# Reading a Helical Minibinder Against a Thioesterase-like Protein

The target is a bacterial thioesterase-like protein, possibly one domain of a longer chain. The binder is a 76-residue helical minibinder.

Target sequence: MSAGIAAPFDAYRDRVRAEWIDHNGHMNMGYYLVVFDWATDEFWRWIGLDDAHRRARRVTTFCLEAHVTYHREVREGDPLRFRTRLLAHDEKRVHFFHEMVHAEQAYLAATNEVLSLHVSQETRRGAPMAPEVLARLARIQAAHDALPRPAQVGRTMGLGAGPTTR

Starting binder sequence: MRRLIGLFFSFLTEEEQEELERAFEEGTPEEFERLAERLFEEAERAGKDPGKIKAAKDLFGVLLKQKEAQDFLANN

Co-folded model of the target and the binder:
């Protein structure tokens, strides 16, 4: 049953703190990495890959690829709302997308597109997620497939020159 | 990496920042963690800015995850 599945997942909220701000009054670039990592941790917990599960099954997740896009600055005291949607998954990999939004003014501040691998710490290789996690991912995927695809997903960086192929 | 260390670990000397970067790039995750913990303890004892130390600890958590992932995958 997909009833009650948040679409997108939006439970993680925070507020820009003084220590996140650099000497110019801008949010420190490194803190974008930190808050997106915290949003990812909340997403893992929500899909069933929490600390207890990871310890019991001796599993972890590793980020294979991450792409951050900066759109608009935030200032000390600004309330933040994070929205996370599942883009795709298979037995071992999870492709997801975070939006960092100013919670009161409703503007998009930054995005983070992530591809992660589920890994067995016993074998040191990619490994299928547990059946209960896969079942939950399937329900989440069905709910999130109805969301519009974000414009930032799948972009390559560049000045209009693509990588050489052949 | 050097930019992030300079931003977050400004309370460290340049030599300490270089040592930390080297531990990230060349050491094990355990060596990187031990060095960082020692530097945090010394900074606290020396009365360095608690907000800056907190920020550095937050980034360190992300960097340690990255280091663990890189080291784990590279050894397969």

Every structure and every ranking below comes from a computational model's predictions; nothing here was observed in an experiment.

Most of the starting interface lies along the binder's helix 4. Near its beginning, the binder's Ala55 packs against the target's Tyr31, and Asp58 hydrogen-bonds to Tyr31 while touching Val34 and Trp38. Further along, the binder's Val62 meets the target's Val34 and Asp37, and Lys65 forms salt bridges with Asp37 and Asp41. Towards the end, Ala69 and Phe72 rest on the target's strands, at Phe62, Val119 and Arg124. Helix 1 adds Leu7 and Phe8, near the target's Asn28, Gly30 and Tyr31. One awkward spot is the binder's Lys54, which sits close to another positive charge, the target's Arg17.

Each mutant below is compared with the parent, meaning the best design so far.

## 1. D58M

What happens if the acid in the middle of helix 4 becomes a methionine? The parent's Asp58 hydrogen-bonds to the target's Tyr31 and packs on Tyr31, Val34 and Trp38.

The mutant ranks far worse, and the parent stays. The model no longer settles on a trustworthy way for the two proteins to dock, so there are no new contacts to read. A likely reason is that methionine, being nonpolar, cannot replace the acid's hydrogen bond.

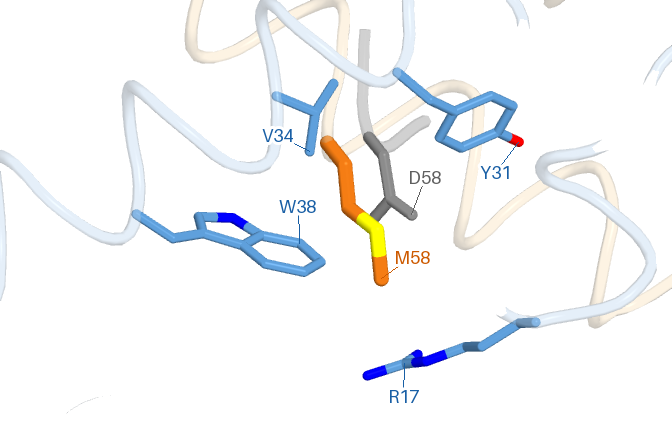
Close-up of D58M, with the old side chain gray, the new one orange, and the target's Arg17, Tyr31, Val34 and Trp38 blue. Only one of the repeated predictions is pictured each time, with dashes for its possible hydrogen bonds; the discussion ignores those that don't recur across predictions.

## 2. K54W/E68D/F72W

Can helix 4 take two tryptophans and a shorter acid? In the parent, Lys54 sits near the target's Arg17, Glu68 only grazes Phe62, and Phe72 packs on Phe62, Val119 and Arg124.

This mutant also ranks far worse, and the parent is kept. Again the docking is too uncertain to give contacts. The bulk of the two tryptophans may be hard to fit, but three substitutions came together and none can be singled out.

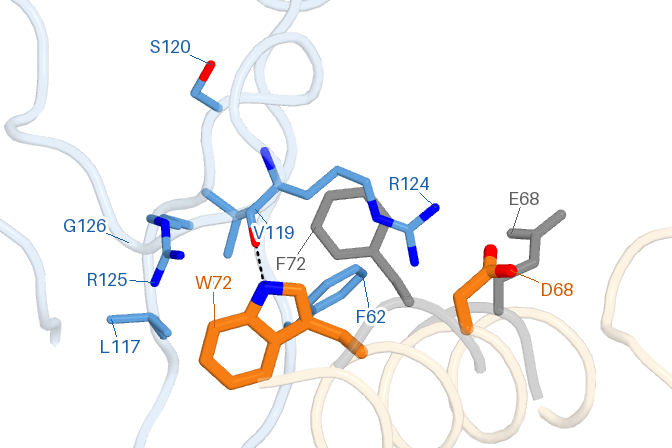
Close-up of F72W and E68D, with the target's Phe62, Leu117, Val119, Ser120, Arg124, Arg125 and Gly126.

## 3. L7D/R45A/D58E

Suppose position 58 keeps its charge but gains length, while two other positions change as well. The parent's Leu7 packs on the target's Asn28, Arg45 has no steady contact with the target, and Asp58 has the contacts described in the first trial.

The mutant ranks better and becomes the new parent. Glu58 keeps the hydrogen bond to the target's Tyr31 and still packs on Trp38, though not on Val34. Asp7 now makes only slight contact with Asn28. Keeping an acid at 58 probably preserves the key polar contact, but the contacts don't show which substitution brings the gain.

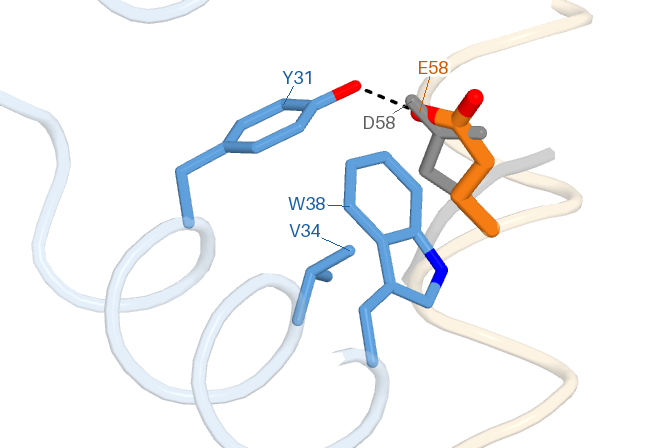
Close-up of D58E, with the target's Tyr31, Val34 and Trp38.

## 4. A69S

Does a single added hydroxyl matter near the end of helix 4? The parent's Ala69 packs on the target's Phe62.

The mutant ranks about the same, so the parent is unchanged. Ser69 still packs on Phe62, and its side chain also hydrogen-bonds to the backbone of the target's Cys63. Serine is small and polar, which probably lets it fit where alanine did, but the extra bond earns no visible advantage here.

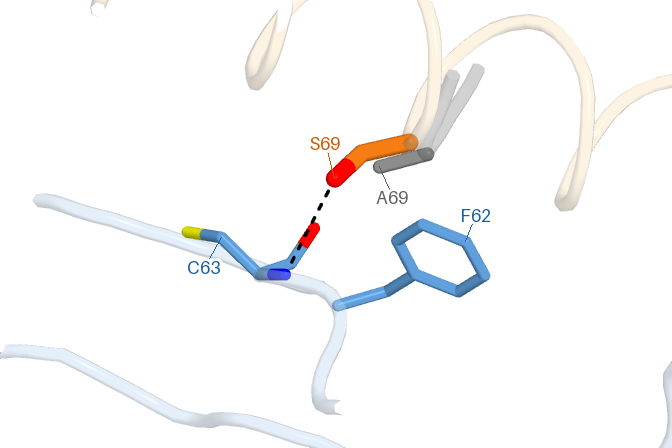
Close-up of A69S, with the target's Phe62 and Cys63.

## 5. F8M/E58Y/V62W

Could larger aromatic side chains on helix 4 grip the target more firmly? The parent's Phe8 packs on the target's Asn28, Gly30 and Tyr31; Glu58 hydrogen-bonds to Tyr31 and packs on Trp38; Val62 packs on Val34 and Asp37.

The mutant ranks far worse and is dropped. Met8 keeps its neighbors, and Tyr58 packs on the target's Tyr31 and Trp38 but without the hydrogen bond. Trp62 trades Val34 for Leu33. Elsewhere, Lys65 no longer packs on Asp37, Glu68 loses Phe62, and Phe72 loses Leu117, while Asn76 gains a hydrogen bond to the backbone of Arg124. The added bulk may disturb the rest of the helix, though the three substitutions cannot be separated.

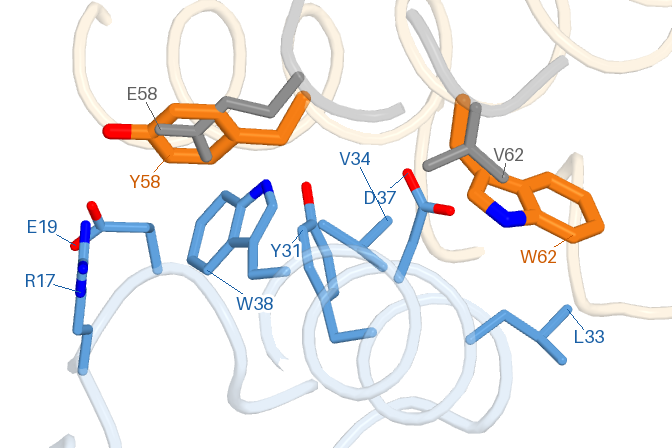
Close-up of E58Y and V62W, with the target's Arg17, Glu19, Tyr31, Leu33, Val34, Asp37 and Trp38.

## 6. A55Q

What might a longer, polar side chain do at position 55? The parent's Ala55 simply packs on the target's Tyr31.

This mutant ranks better and is carried forward. Gln55 packs on the target's Glu19 and Tyr31, and hydrogen-bonds both to Tyr31 and to the backbone of Glu19. The binder's Glu58 also picks up packing on Val34. Glutamine's length and polarity plausibly account for the gain, since alanine can do no side-chain hydrogen bonding.

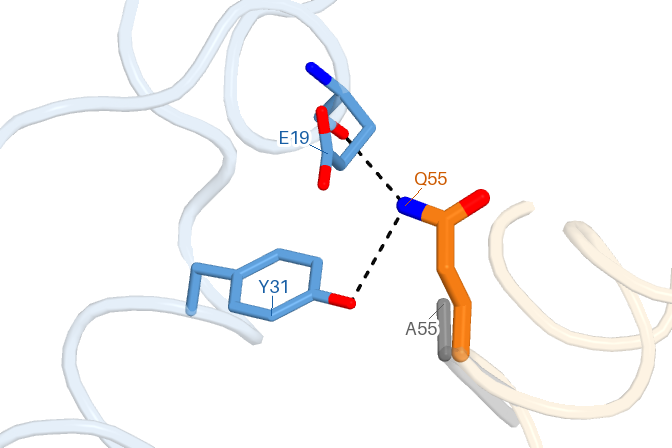
Close-up of A55Q, with the target's Glu19 and Tyr31.

## 7. E37R/A69S

Serine returns at position 69, now with a charge reversal on helix 3. Does the pairing change anything? The parent's Glu37 has no steady contact with the target, and Ala69 packs on Phe62.

The mutant ranks about the same, and the parent stays. Arg37 still has no steady contact. Ser69 keeps Phe62 and again hydrogen-bonds to the backbone of the target's Cys63, while the binder's Phe72 loses its packing on Arg124 and Arg125. Perhaps the small gain and small loss offset each other.

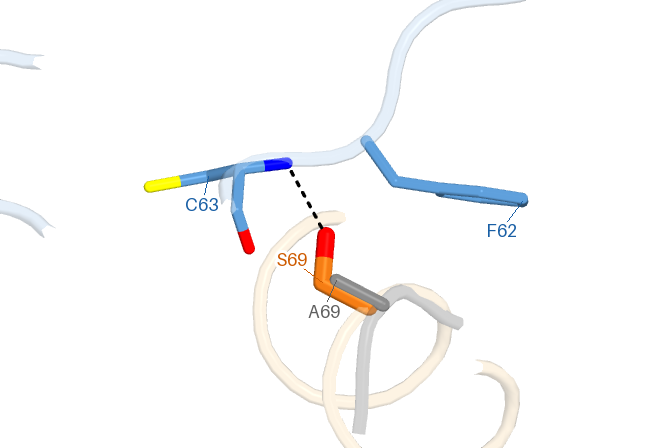
Close-up of A69S, with the target's Phe62 and Cys63.

## 8. Q55A/A56G/E58D

How much depends on Gln55 and Glu58 once both are taken back to their starting residues, with a glycine between them? The parent's Gln55 bonds to the target's Tyr31 and the backbone of Glu19, Glu58 bonds to Tyr31 and packs on Val34 and Trp38, and Ala56 has no steady contact.

The mutant ranks about the same and is not adopted. Ala55 retains only its packing on the target's Tyr31, and Gly56 touches nothing steadily. Asp58 keeps the hydrogen bond and packs on Tyr31, Val34 and Trp38. That retained acid may cushion the loss of glutamine, but the contacts alone don't settle it.

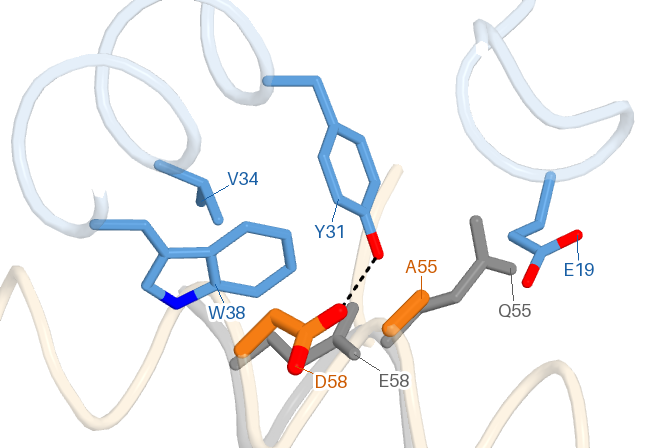
Close-up of E58D and Q55A, with the target's Glu19, Tyr31, Val34 and Trp38.

## 9. E58M/K65E/N76F

What if two charged positions on helix 4 change character and the chain's last residue turns aromatic? The parent's Glu58 bonds to the target's Tyr31, Lys65 forms salt bridges with Asp37 and Asp41, and Asn76 lightly touches Arg124 and Arg125.

The mutant ranks far worse, leaving the parent in place. No dependable docking emerges. Glu65 would bring a negative charge to a site occupied by the target's two aspartates, so repulsion is a likely contributor, alongside whatever the other two substitutions do.

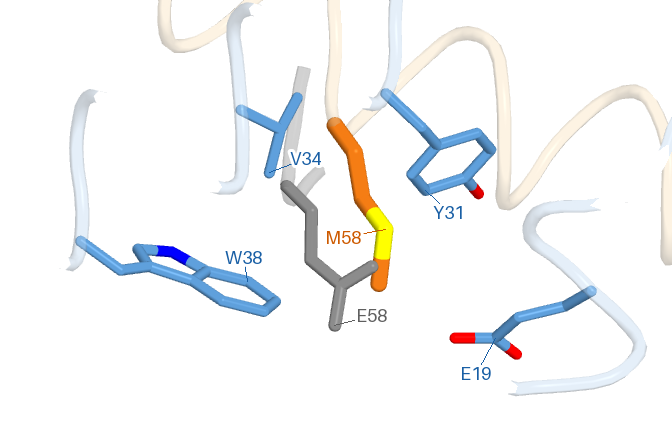
Close-up of E58M, with the target's Glu19, Tyr31, Val34 and Trp38.

## 10. A69L/F72L

Can two leucines serve where the helix meets the target's strands? The parent's Ala69 packs on Phe62, and Phe72 packs on Phe62, Leu117, Val119, Arg124 and Arg125.

The mutant ranks far worse and goes no further. The model is again unsure how the partners dock. Leucine is larger than alanine and lacks phenylalanine's aromatic ring, so either change could hurt; the pair doesn't tell them apart.

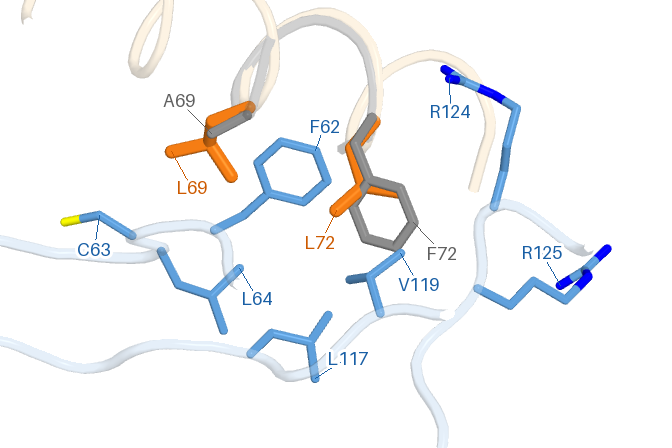
Close-up of F72L and A69L, with the target's Phe62, Cys63, Leu64, Leu117, Val119, Arg124 and Arg125.

## 11. G61P/A69S

Serine at 69 appears once more, this time beside a proline within helix 4. What does the combination do? The parent's Gly61 has no steady contact with the target, and Ala69 packs on Phe62.

The mutant ranks better and becomes the parent. Pro61 still has no steady contact. Ser69 hydrogen-bonds to the backbone of the target's Cys63 but no longer packs on Phe62. Packing on Val34 passes from the binder's Glu58 to its Leu59. Proline is more rigid than glycine, which may steady the helix, but G61P was never tried alone.

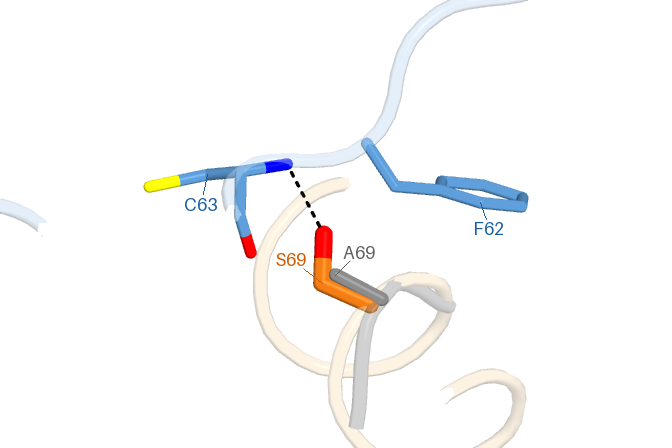
Close-up of A69S, with the target's Phe62 and Cys63.

## 12. E58L

With nothing else altered, can a greasy side chain stand in for the acid at 58? The parent's Glu58 hydrogen-bonds to the target's Tyr31 and packs on Trp38.

The mutant ranks worse, and the parent holds. Leu58 makes only light contact with the target's Tyr31, Val34 and Trp38. The binder's Gln55 loses its hydrogen bond to the backbone of Glu19, although Lys54 is no longer crowded against Arg17. Leucine cannot form the acid's hydrogen bond, which probably explains much of the drop.

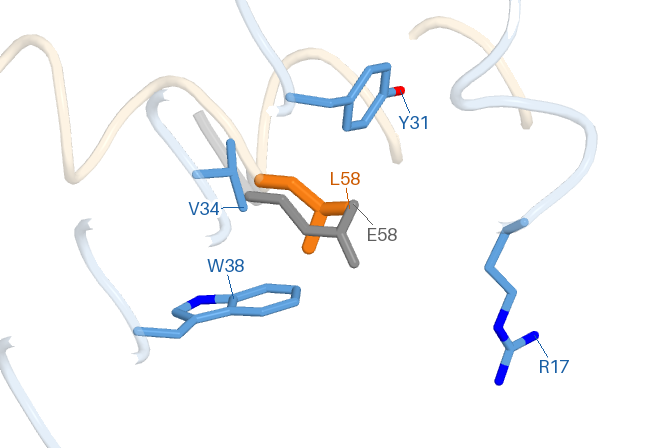
Close-up of E58L, with the target's Arg17, Tyr31, Val34 and Trp38.

## 13. S69W

Is there room for a large aromatic at 69? The parent's Ser69 hydrogen-bonds to the backbone of the target's Cys63.

The mutant ranks worse, so serine stays. Trp69 packs on the target's Phe62 and Leu64 but gives up the hydrogen bond. More surface contact doesn't pay here, perhaps because so large a side chain strains a spot that suits small ones.

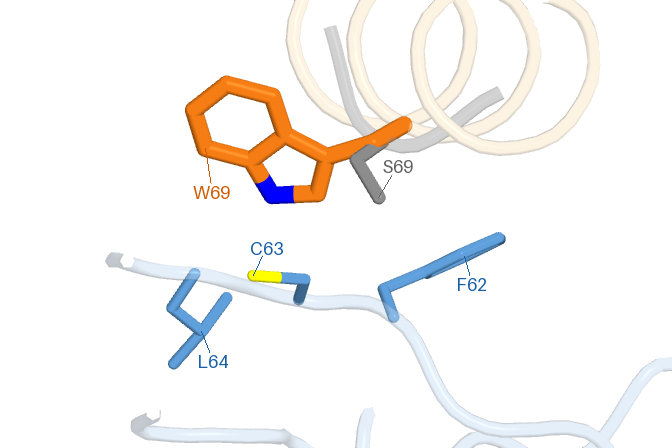
Close-up of S69W, with the target's Phe62, Cys63 and Leu64.

## 14. F8Y/E58G/F72L

What if position 58 loses its side chain while both phenylalanines change? The parent's Phe8 packs on the target's Asn28, Gly30 and Tyr31, Glu58 bonds to Tyr31 and packs on Trp38, and Phe72 packs on Phe62, Leu117 and Val119.

The mutant ranks far worse and is set aside, with no reliable docking to examine. Glycine has no side chain to bond with Tyr31, a probable part of the problem, but the blame may be shared.

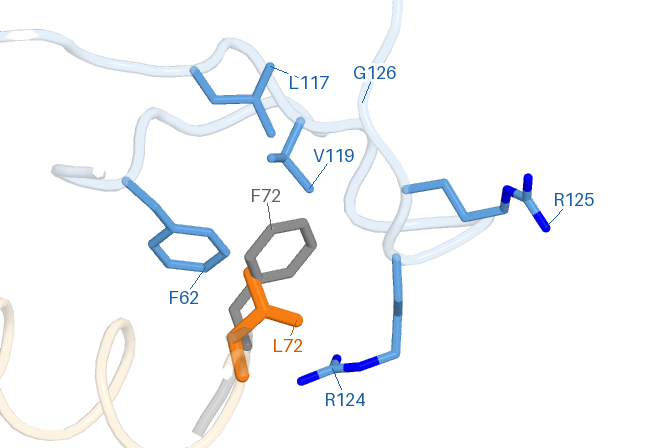
Close-up of F72L, with the variant laid onto the earlier design's pose and the target's Phe62, Leu117, Val119, Arg124, Arg125 and Gly126.

## 15. D7G/E58R/F72V

Might a positive charge work at 58, with smaller residues at 7 and 72? The parent's Asp7 barely reaches the target's Asn28, while Glu58 and Phe72 have the same contacts as in the previous trial.

The mutant ranks far worse, and the parent remains. Once more the predicted docking can't be trusted. Arg58 reverses the acid's charge, and Val72 is smaller than phenylalanine and not aromatic; either could contribute.

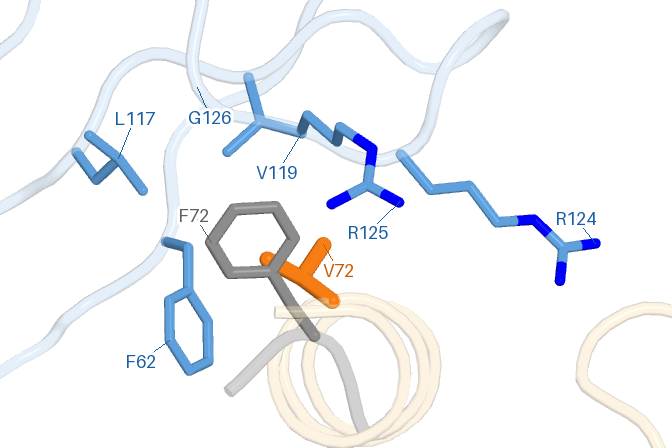
Close-up of F72V, with the target's Phe62, Leu117, Val119, Arg124, Arg125 and Gly126.

## 16. D71T

Does the acid at 71 do useful work? In the parent, Asp71 makes only slight contact with the target's Arg124.

The mutant ranks about the same, and the parent is kept. Thr71 has no steady contact with the target. With so little contact to lose, a small effect is unsurprising, even though threonine gives up the negative charge.

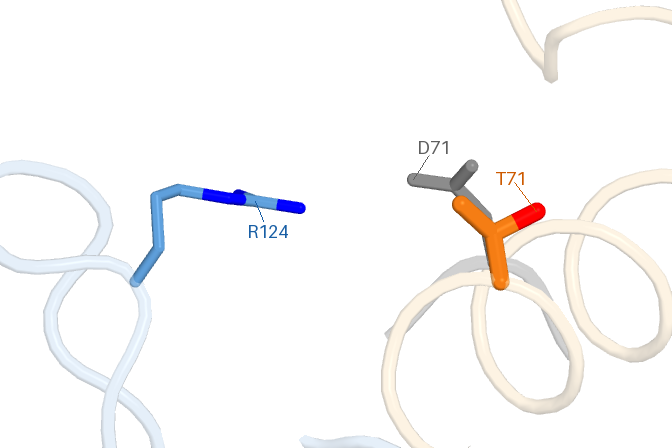
Close-up of D71T, with the target's Arg124.

## 17. F8M/K65R/S69A

Here are three seemingly mild swaps: are they mild together? The parent's Phe8 packs on the target's Asn28, Gly30 and Tyr31, Lys65 packs on Asp37 and forms salt bridges with Asp37 and Asp41, and Ser69 bonds to the backbone of Cys63.

The mutant ranks far worse and is not carried forward. Met8 keeps only Tyr31. Arg65 retains both salt bridges but not the packing on Asp37, and Ala69 packs on Phe62 without the hydrogen bond. Several small losses may add up, though these contacts don't fully explain so large a drop.

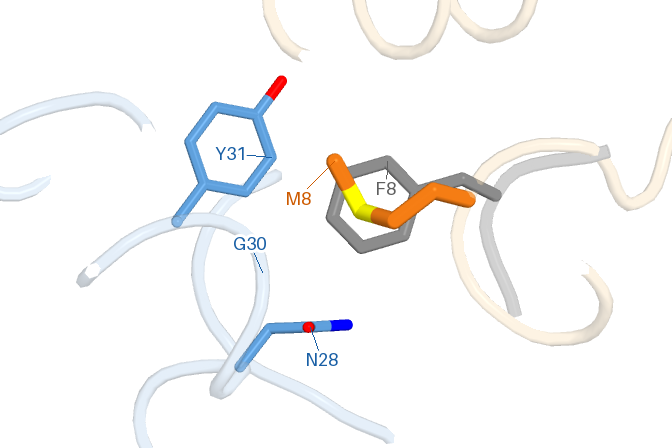
Close-up of F8M, with the target's Asn28, Gly30 and Tyr31.

## 18. E58D/K65V

If 58 stays acidic, can 65 do without its charge? The parent's Glu58 bonds to the target's Tyr31 and packs on Trp38, while Lys65 pairs with Asp37 and Asp41.

The mutant ranks far worse, and the parent stands. Asp58 keeps the hydrogen bond and packs on the target's Tyr31, Val34 and Trp38. Val65 merely grazes Cys63. Uncharged valine cannot form the salt bridges, which is the likelier source of the loss.

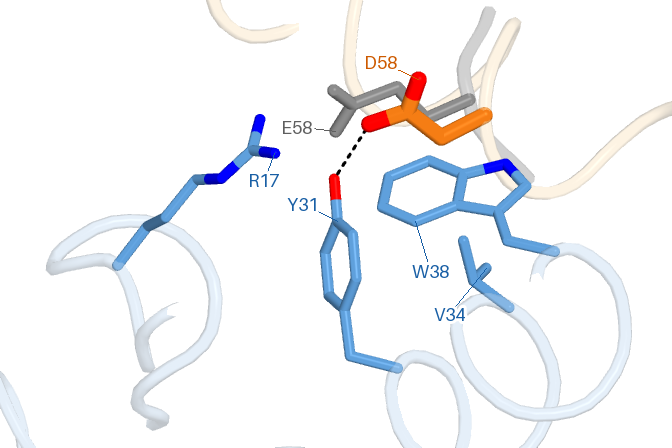
Close-up of E58D, with the target's Arg17, Tyr31, Val34 and Trp38.

## The design that remains

The overall best is the G61P/A69S mutant from trial 11. Relative to the start it carries L7D, R45A, A55Q, D58E, G61P and A69S, and it ranks far better, with a confidently predicted interface.

Final binder sequence: MRRLIGDFFSFLTEEEQEELERAFEEGTPEEFERLAERLFEEAEAAGKDPGKIKQAKELFPVLLKQKESQDFLANN

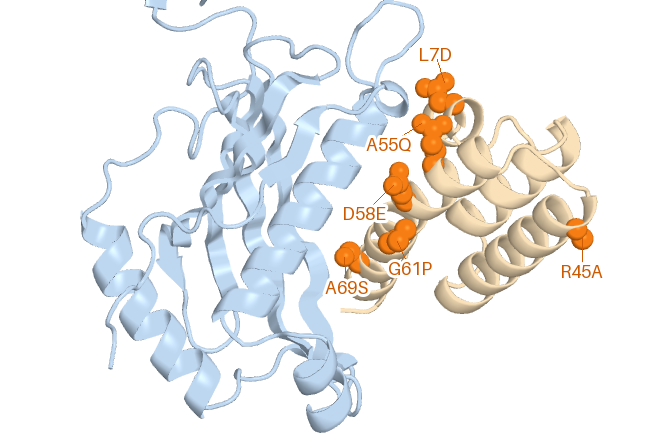
The whole final complex, with the target pale blue, the binder pale orange, and the side chains that differ from the start shown as orange spheres.

## What this target wants from a binder

The predictions favor an acid at binder position 58, facing the target's Tyr31 and Trp38. Both aspartate and glutamate keep the hydrogen bond to Tyr31. Leucine alone ranks worse and methionine alone far worse; tyrosine, glycine and arginine appear only in combinations that fail badly.

Position 65 appears to need a positive charge opposite the target's Asp37 and Asp41. Glutamate and valine both occur in mutants that rank far worse. So does arginine, despite keeping the salt bridges, so lysine is the safer choice, though none of these was tested alone.

At 55, a glutamine that reaches the target's Tyr31 and Glu19 ranks better than alanine when tested singly. The later combined return to alanine, ranking about the same, makes that advantage less certain.

Position 69 favors something small. Alanine and serine are close to interchangeable in the trial that isolates them, whereas tryptophan ranks worse. Position 72 seems to want phenylalanine against the target's Phe62, Leu117 and Val119, and position 8 phenylalanine near Asn28, Gly30 and Tyr31. Every replacement at these two came with other substitutions, so that advice is tentative. The benefit of proline at 61 is also unproven on its own.

What to avoid, then, is giving up the acid at 58 or the positive charge at 65, and forcing bulk into 69. The binder's Lys54, still close to the target's Arg17, remains an unresolved weak point: its only replacement, tryptophan, came within a failed combination.